# Substitutions in a minibinder against an Austropuccinia psidii RNase H-like domain

The binder covered a largely hydrophobic helix face on the target, edged with polar side chains and flanked by loops and a strand. The target was the reverse transcriptase/retrotransposon-derived protein RNase H-like domain-containing protein of Austropuccinia psidii MF-1, and the sequence used may be a single domain of it.

Target sequence: MTVDRVKAFDSLTEALTTAPLLLMPDFKLPFKLYIEASGDGLGAALHQAQIINDKSVEGPICFISRQIKPTEAIYGASQMACLCLVWALEKLNYFLEGCVFEVITDCTAVK

Starting binder, 92 residues: MERLRLSKEEIAERAERIKEEVGEKVAAIIAFTYETLNAAARNPGYAEIYREVARTLIESAREESGGEYELPEDLLREFEALREEVERRRRQ

Structure prediction before any mutation:
């Protein structure tokens, strides 16, 4: 292995590991659960505000999505929002069980 | 007080009857409502959220049916209990 390939590998590895795309969860802090449903898919993003270097920073913990099932295609907007919330709670139970969290959605029928 | 909880088979039987009476969409919404109430019974940590979801689903079923459909008696009891709890909090 040449010195040039070792340097390139180390530089690429450092860039991927030093530019955090996701936060590590802190289970002592509240979560924010963003949900969004569309005519053919469900999506959720779990966020948290954390103190990093003495500053409050909000960032993502994880993202989940799925396509709706054929049996779910009959639902209108309010049922789709309900479906998305129920699904997100089940998929993200590891993070949310026993924790304080806030649900954030554009659908007023769910709130 | 014991919370409503139906087996998957009981939900399917009720959904089929509702489908014949008022259509497939209302039947699907009601089946989802029963499943959501089952989830509230299984997971106390999310029970309040699941009950609000159930209330939203019941409201949407009534809208979809044009307001003429009478809910199954067990769901009607759950819906009225949720409404009374909200009204008690507002009077305080």
């Amino acid at each position: 292995m040449t010195v040039d390939r070792v340097k390139a590998f180390d530089s690429l590895t450092e860039a991927l590991t030093t530019a955090p795309l996701l936060l590590m969860p802190d289970f002592k802090l509240p979560f924010k659960l963003y949900i969004e449903a569309s005519g053919d898919g469900l999506g959720a993003a779990l966020h948290q505000a954390q103190i990093i270097n003495d500053k409050s920073v909000e960032g993502p913990i994880c993202f989940i999505s799925r396509q709706i099932k054929p049996t779910e295609a009959i639902y209108g907007a309010s049922q789709m929002a309900c479906l998305c919330l129920v699904w997100a709670l089940e998929k993200l139970n590891y993070f949310l069980e026993g924790c304080v969290f806030e649900v954030i959605t554009d659908c007023t029928a769910v709130k | 007080m014991e919370r409503l909880r139906l087996s998957k088979e009981e939900i399917a039987e009720r959904a089929e009857r509702i489908k014949e009476e008022v259509g497939e969409k209302v039947a699907a919404i009601i089946a989802f409502t029963y499943e959501t109430l089952n989830a509230a019974a299984r997971n106390p940590g999310y029970a309040e959220i699941y009950r609000e979801v159930a209330r939203t689903l019941i409201e949407s079923a009534r809208e979809e049916s044009g307001g003429e459909y009478e809910l199954p008696e067990d769901l009607l009891r759950e819906f009225e209990a949720l409404r009374e709890e909200v009204e008690r909090r507002r009077r305080q």

All structures and binding outcomes here came from computed predictions, and none was measured.

Binder helix 2 lay against target Ile74, Tyr75 and the adjoining helix, while binder helix 3 followed that helix from Gln79 to Leu89. The loop between the two reached target Asn93 and Phe101. Each mutant was made from, and compared with, the working design, meaning the best binder up to that point. All substitutions were in the binder.

## Y46L

Binder Tyr46, in the loop, rested on target Leu89, Leu96 and Phe101 and hydrogen-bonded to Asn93 and the Glu97 backbone. Given Y46L, predicted binding stayed about level, and the starting design was kept. Leucine retained only the Phe101 contact, but binder Asn43 picked up a hydrogen bond to target Asn93, which may have compensated.

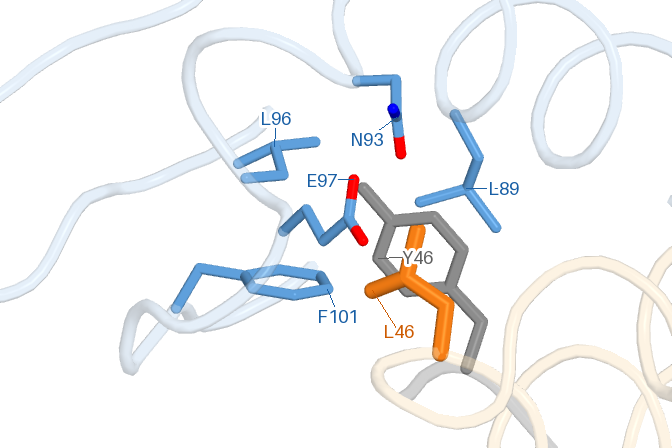
Y46L, with the old side chain in gray, the new one in orange, and target Leu89, Asn93, Leu96, Glu97 and Phe101 in blue. In every panel, a dashed line is a polar contact in that particular model; the description keeps to bonds found in a majority of the models.

## F32H

Phe32, on binder helix 2, sat against target Tyr75, Cys82, Leu83 and Val86. Carrying F32H, the binder was predicted to be far weaker than the working design, and the mutant was dropped. Histidine touched only Tyr75, adding a hydrogen bond there. Its polar ring probably suited this hydrophobic patch poorly.

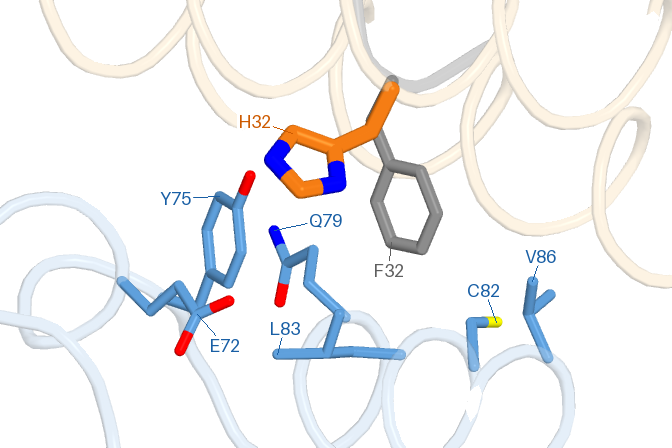
F32H beside target Tyr75, Cys82, Leu83 and Val86.

## A39K+N43R+S60D

Binder Ala39 (helix 2) and Asn43 (loop) had no consistent target contact, while Ser60 (helix 3) hydrogen-bonded to target Gln79. Relative to the working design, A39K+N43R+S60D made the modelled interaction stronger, and all three were carried forward.

Lys39 lay against target Val86 and Glu90, and Arg43 met target Asn93 and formed a salt bridge with Glu90. Asp60 hydrogen-bonded to both Ser78 and Gln79 of the target. Binder Tyr50 also gained a hydrogen bond to Glu90. Charge pairing at one end of the site and added hydrogen bonding at the other plausibly helped, though no single substitution could be credited.

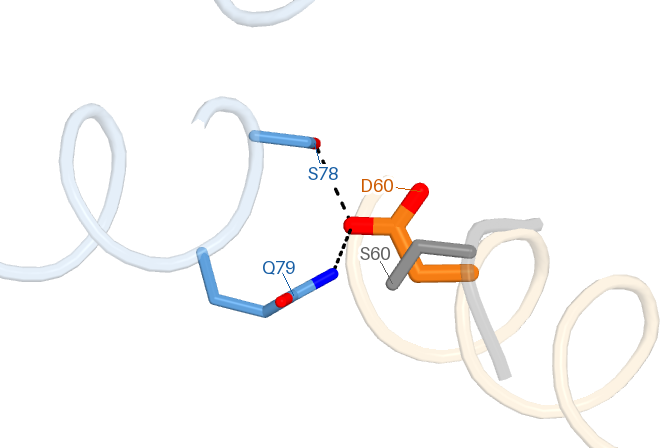
S60D beside target Ser78 and Gln79.

## Y46L in the Arg43 background

Binder Tyr46 still held its hydrogen bonds and lay against target Leu89, Asn93, Leu96 and Phe101. For this Y46L variant, the computed affinity held roughly steady, and tyrosine stayed. Leucine now reached all those residues and Glu97, while binder Arg43 traded its salt bridge for a hydrogen bond to target Asn93. The tyrosine's hydrogen bonds appeared replaceable.

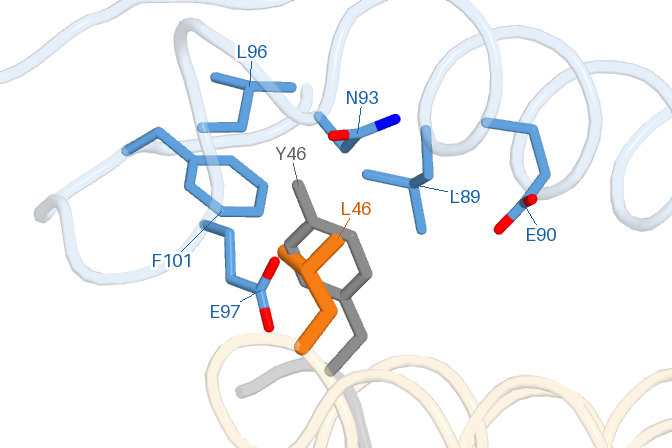
Y46L among target Leu89, Glu90, Asn93, Leu96, Glu97 and Phe101.

## K25M+V53F

Binder Lys25 (helix 2) touched target Ile74, and Val53 (helix 3) touched target Cys82 and Val86. Given K25M+V53F, predicted binding dropped sharply, and neither was kept. Met25 added target Tyr75 and Phe53 added target Leu85 and Val110, but binder Tyr46, Ile49 and Thr56 all lost some packing. The large ring may have wedged helix 3 away, although its effect was not isolated.

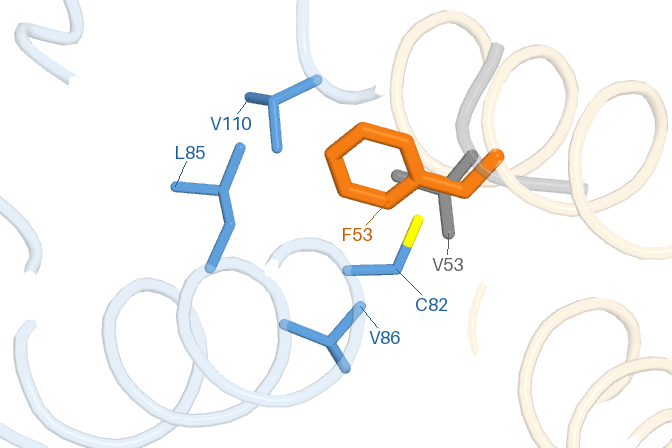
V53F beside target Cys82, Leu85, Val86 and Val110.

## A28Y

Ala28, on binder helix 2, only grazed target Ile74 and Tyr75. Carrying A28Y, the binder was expected to bind about as well as the working design, so alanine remained. Tyrosine covered both residues and target Thr71. Extra contact on this edge loop seemed to be worth little.

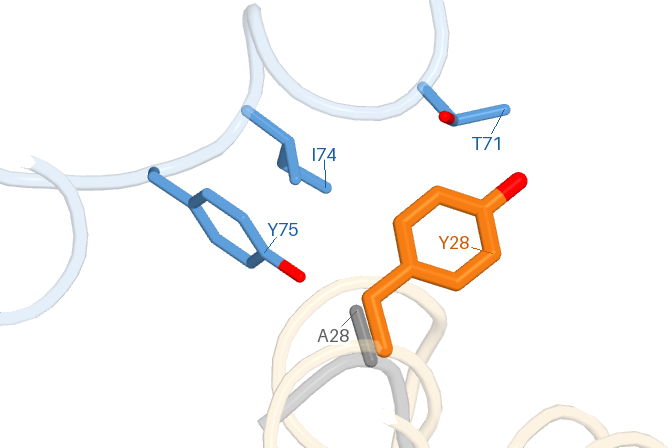
A28Y beside target Thr71, Ile74 and Tyr75.

## K39L+R43N

Binder Lys39 lay on target Val86 and Glu90, and Arg43 paired with Glu90 and touched target Asn93. Relative to the working design, K39L+R43N made the predicted interaction neither clearly stronger nor weaker, and was not adopted. Leu39 scarcely reached the target and Asn43 made no lasting contact. Binder Phe32 regained target Val86, perhaps offsetting the losses around Glu90.

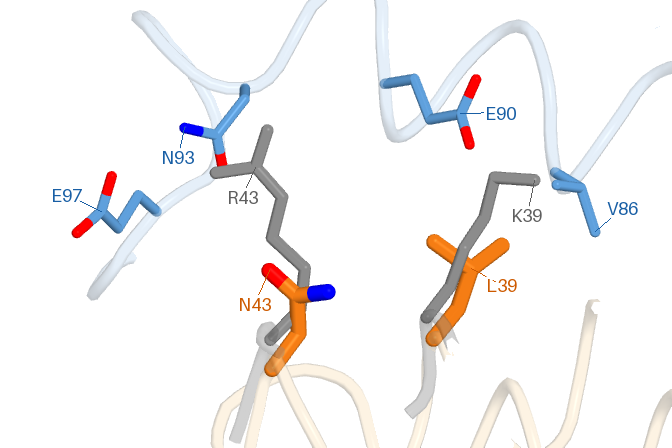
K39L+R43N near target Val86, Glu90, Asn93 and Glu97.

## K25Y+Y46W+L57N

Binder Lys25 touched target Ile74, Tyr46 occupied the patch around target Leu96, and Leu57 (helix 3) covered target Gln79 and Cys82. For the K25Y+Y46W+L57N variant, the computed affinity declined steeply, and the mutant was discarded. Tyr25 shifted to target Tyr75 and Gly76, and Trp46 kept much of the old packing. Asn57 barely reached its partners, and binder Ile49 lost target Leu85 and Phe101. Poorer hydrophobic contact along helix 3 was a possible cause.

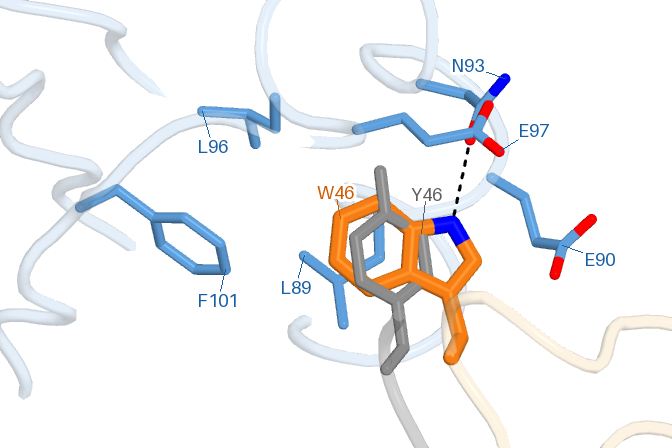
Y46W among target Leu89, Asn93, Leu96, Glu97 and Phe101.

## I18A+F32L

Binder Ile18 (helix 1) had no regular target contact, while Phe32 touched target Tyr75, Cys82 and Leu83. Given I18A+F32L, predicted binding rose, and this mutant became the working design. Ala18 stayed off the interface, Leu32 kept Tyr75 and Leu83, and binder Ala28 settled onto Tyr75, hydrogen-bonding to it through its own backbone. A smaller but still nonpolar residue 32 may have let helix 2 seat better, though I18A could also have contributed.

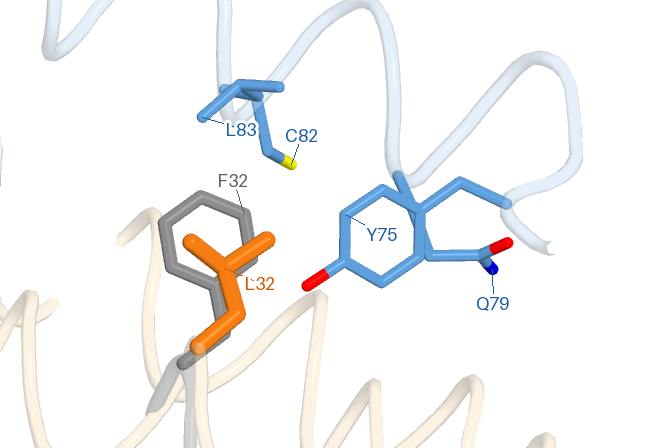
F32L beside target Tyr75, Gln79, Cys82 and Leu83.

## R89L

Arg89, on binder helix 4, made no sustained contact with the target. Carrying R89L, the binder was predicted to be stronger than the working design, and the substitution was kept. The leucine did not engage the target either. Binder Ile49 regained target Leu85 while other packing was lost, so the contacts did not explain the gain.

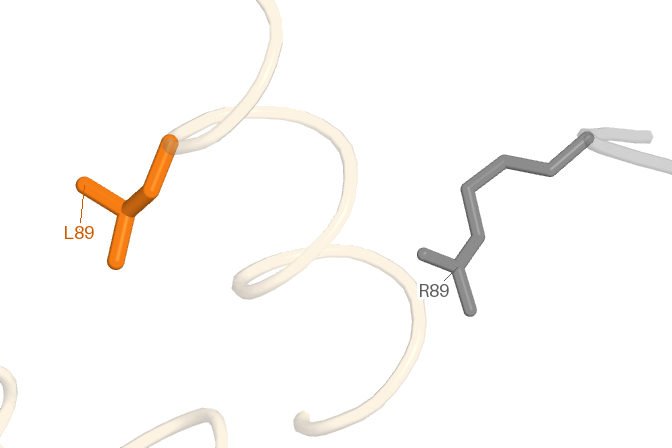
R89L, with the old binder laid onto the new pose and no target residue near enough to draw.

## D60Y

Binder Asp60 hydrogen-bonded to target Ser78 and Gln79. Relative to the working design, D60Y made the modelled interaction much weaker, so aspartate stayed. Tyrosine leaned on the same residues without bonding to either. This polar end of the target helix probably favored a short hydrogen-bonding partner.

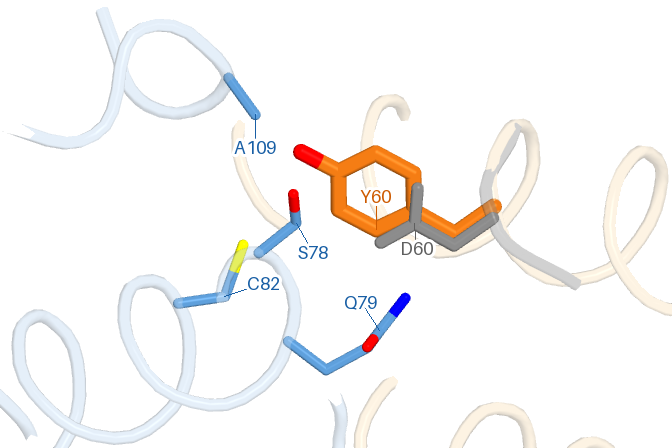
D60Y near target Ser78, Gln79, Cys82 and Ala109.

## I49L

Ile49, on binder helix 3, sat against target Leu85 and Phe101. For the I49L variant, the predicted affinity declined greatly, and isoleucine was retained. Leucine kept both partners and added target Leu89, leaving the loss unexplained by contacts. Isoleucine's particular shape may have mattered.

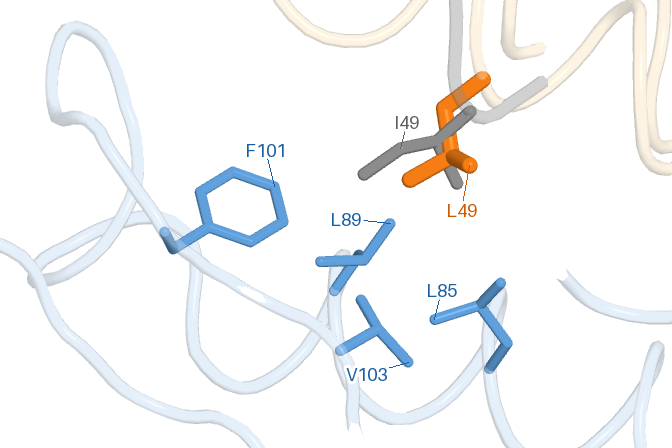
I49L among target Leu85, Leu89, Phe101 and Val103.

## E20K+Y46L+I49V

Binder Glu20 (helix 1) lay off the interface, Tyr46 spanned target Leu89, Asn93, Leu96, Glu97 and Phe101, and Ile49 met target Leu85 and Phe101. Given E20K+Y46L+I49V, computed binding dropped heavily, and none was kept. Lys20 made no contact, Leu46 preserved the packing, and Val49 touched only target Leu89. Since Y46L alone had been tolerated in earlier backgrounds, shortening residue 49 was the likeliest cause, though not a proven one.

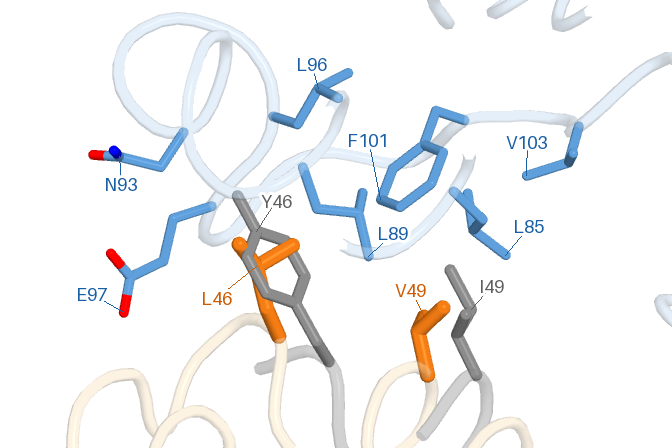
Y46L+I49V near target Leu85, Leu89, Asn93, Leu96 and Phe101.

## Y46N+L57Y

Binder Tyr46 covered the patch around target Leu96 and Phe101, and Leu57 lay on target Gln79 and Cys82. Carrying Y46N+L57Y, the binder was expected to be far weaker than the working design and was set aside. Asn46 merely brushed target Leu89 and Asn93. Tyr57 kept its partners and bonded to the target Leu83 backbone, but binder Leu32 lost Leu83 and Ala28 lost its hydrogen bond. An uncovered hydrophobic patch, crowding by Tyr57, or both could have been responsible.

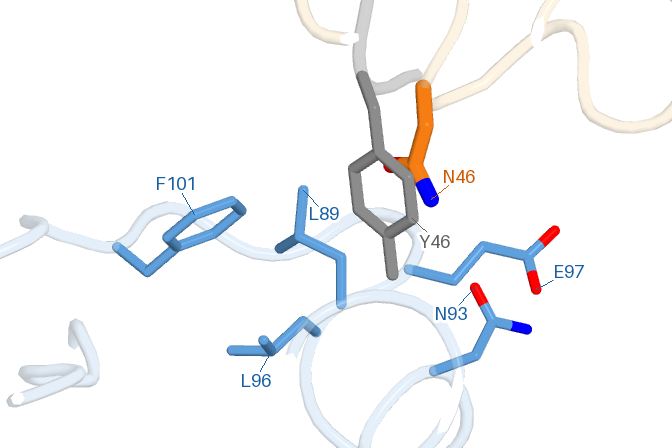
Y46N near target Leu89, Asn93, Leu96 and Phe101.

## I29M+E52K+L57R

Binder Ile29 (helix 2) touched target Gln79, Glu52 (helix 3) had no regular partner, and Leu57 covered target Gln79 and Cys82. Relative to the working design, I29M+E52K+L57R made the predicted interaction much weaker and was rejected. Met29 lost contact, Lys52 bonded to the target Lys111 backbone, and Arg57 bonded to Gln79 but left Cys82. Helix 2 also lost target Ile74. The new polar contacts apparently could not replace the packing.

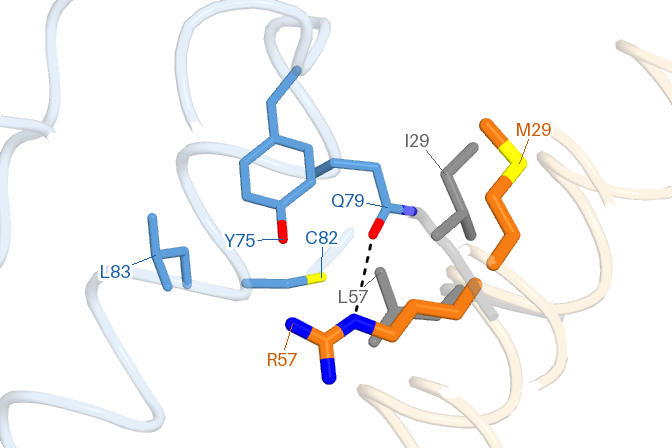
I29M+L57R near target Tyr75, Gln79, Cys82 and Leu83.

## R43Q

Binder Arg43 formed a salt bridge with target Glu90 and rested on Asn93. For the R43Q variant, the modelled affinity declined sharply, and arginine stayed. The shorter, neutral glutamine only skimmed Asn93. Losing the salt bridge may have mattered, but K39L+R43N had removed it without clear cost, so its value seemed to depend on the surrounding residues.

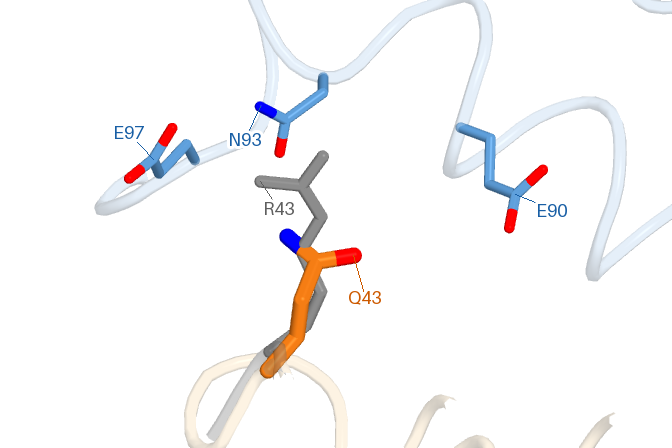
R43Q near target Glu90, Asn93 and Glu97.

## K39H+E52F+L57F

Binder Lys39 touched target Val86 and Glu90, Glu52 had no steady partner, and Leu57 touched target Gln79 and Cys82. Given K39H+E52F+L57F, predicted binding dropped a long way, and the working design stood. His39 and Phe57 kept those partners, and Phe52 reached target Ala109 and Lys111. However, binder Thr56 lost its hydrogen bond to Ala109, and Leu32 lost target Leu83. The added rings may have displaced their neighbors.

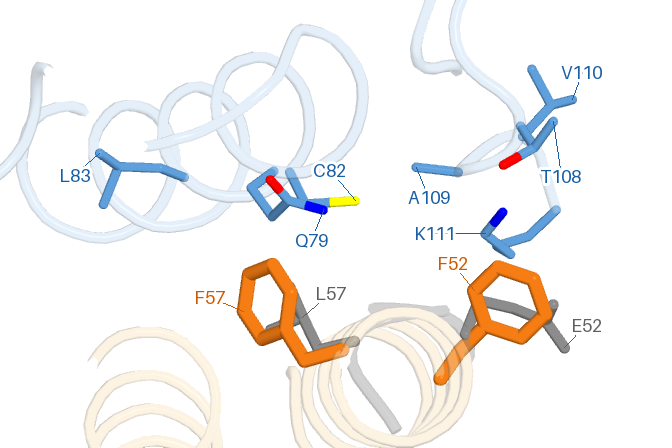
E52F+L57F near target Gln79, Cys82, Leu83, Ala109 and Lys111.

## A28F+T36L

Binder Ala28 lay against target Tyr75 and bonded to it, while Thr36, also on helix 2, hardly reached target Val86. Carrying A28F+T36L, the binder was computed to be far weaker, and neither was adopted. Phe28 covered target Thr71, Ile74 and Tyr75 without the hydrogen bond, and Leu36 met Val86, but binder Leu32 lost both its partners. The combined bulk may have lifted helix 2. A28Y had been tolerated earlier, so the ring alone could not be blamed.

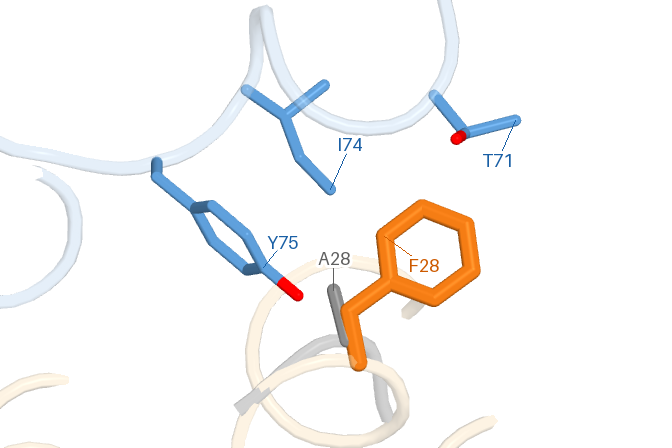
A28F beside target Thr71, Ile74 and Tyr75.

## I18A+F32L+A39K+N43R+S60D+R89L

The best design overall carried these six substitutions. It was predicted to bind far better than the start, with a confidently modelled interface.

Final sequence: MERLRLSKEEIAERAERAKEEVGEKVAAIIALTYETLNKAARRPGYAEIYREVARTLIEDAREESGGEYELPEDLLREFEALREEVERLRRQ

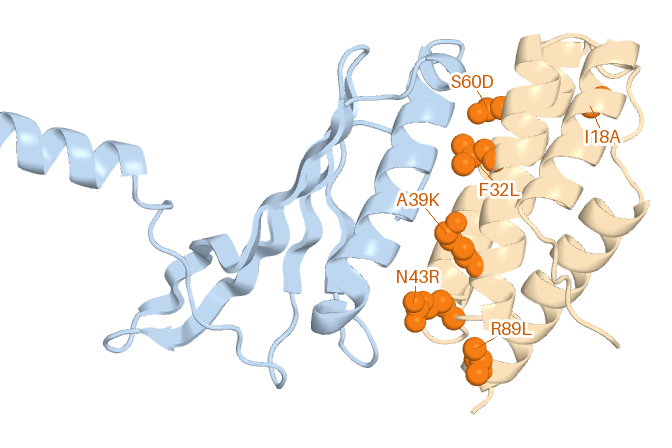
The whole final complex, with the target in pale blue, the binder in pale orange and the side chains that differ from the start as orange spheres.

## What this target wanted from a binder

The predictions favored a closely fitted hydrophobic center. Binder Leu32 met target Tyr75 and Leu83, binder Ile49 met target Leu85 and Phe101, and binder Tyr50 covered target Val86 and Leu89. Binder Val53, Thr56 and Leu57 surrounded target Cys82. Position 49 preferred isoleucine even over leucine, whereas position 46 accepted tyrosine or leucine.

At the margins, they favored a short hydrogen-bonding residue such as aspartate at binder position 60, facing target Ser78 and Gln79. In the final background they also favored arginine at 43, facing target Glu90. Alanine sufficed at 28, beside target Tyr75, and leucine at binder position 89 helped for no evident reason.

They disfavored histidine at 32, tyrosine at 60 and glutamine at 43. Every mutant that replaced binder Val53 or Leu57 also fared badly, although each carried other substitutions. Larger side chains often gained contacts while their neighbors lost them, so the predictions favored preserving the fit of both helices over adding bulk.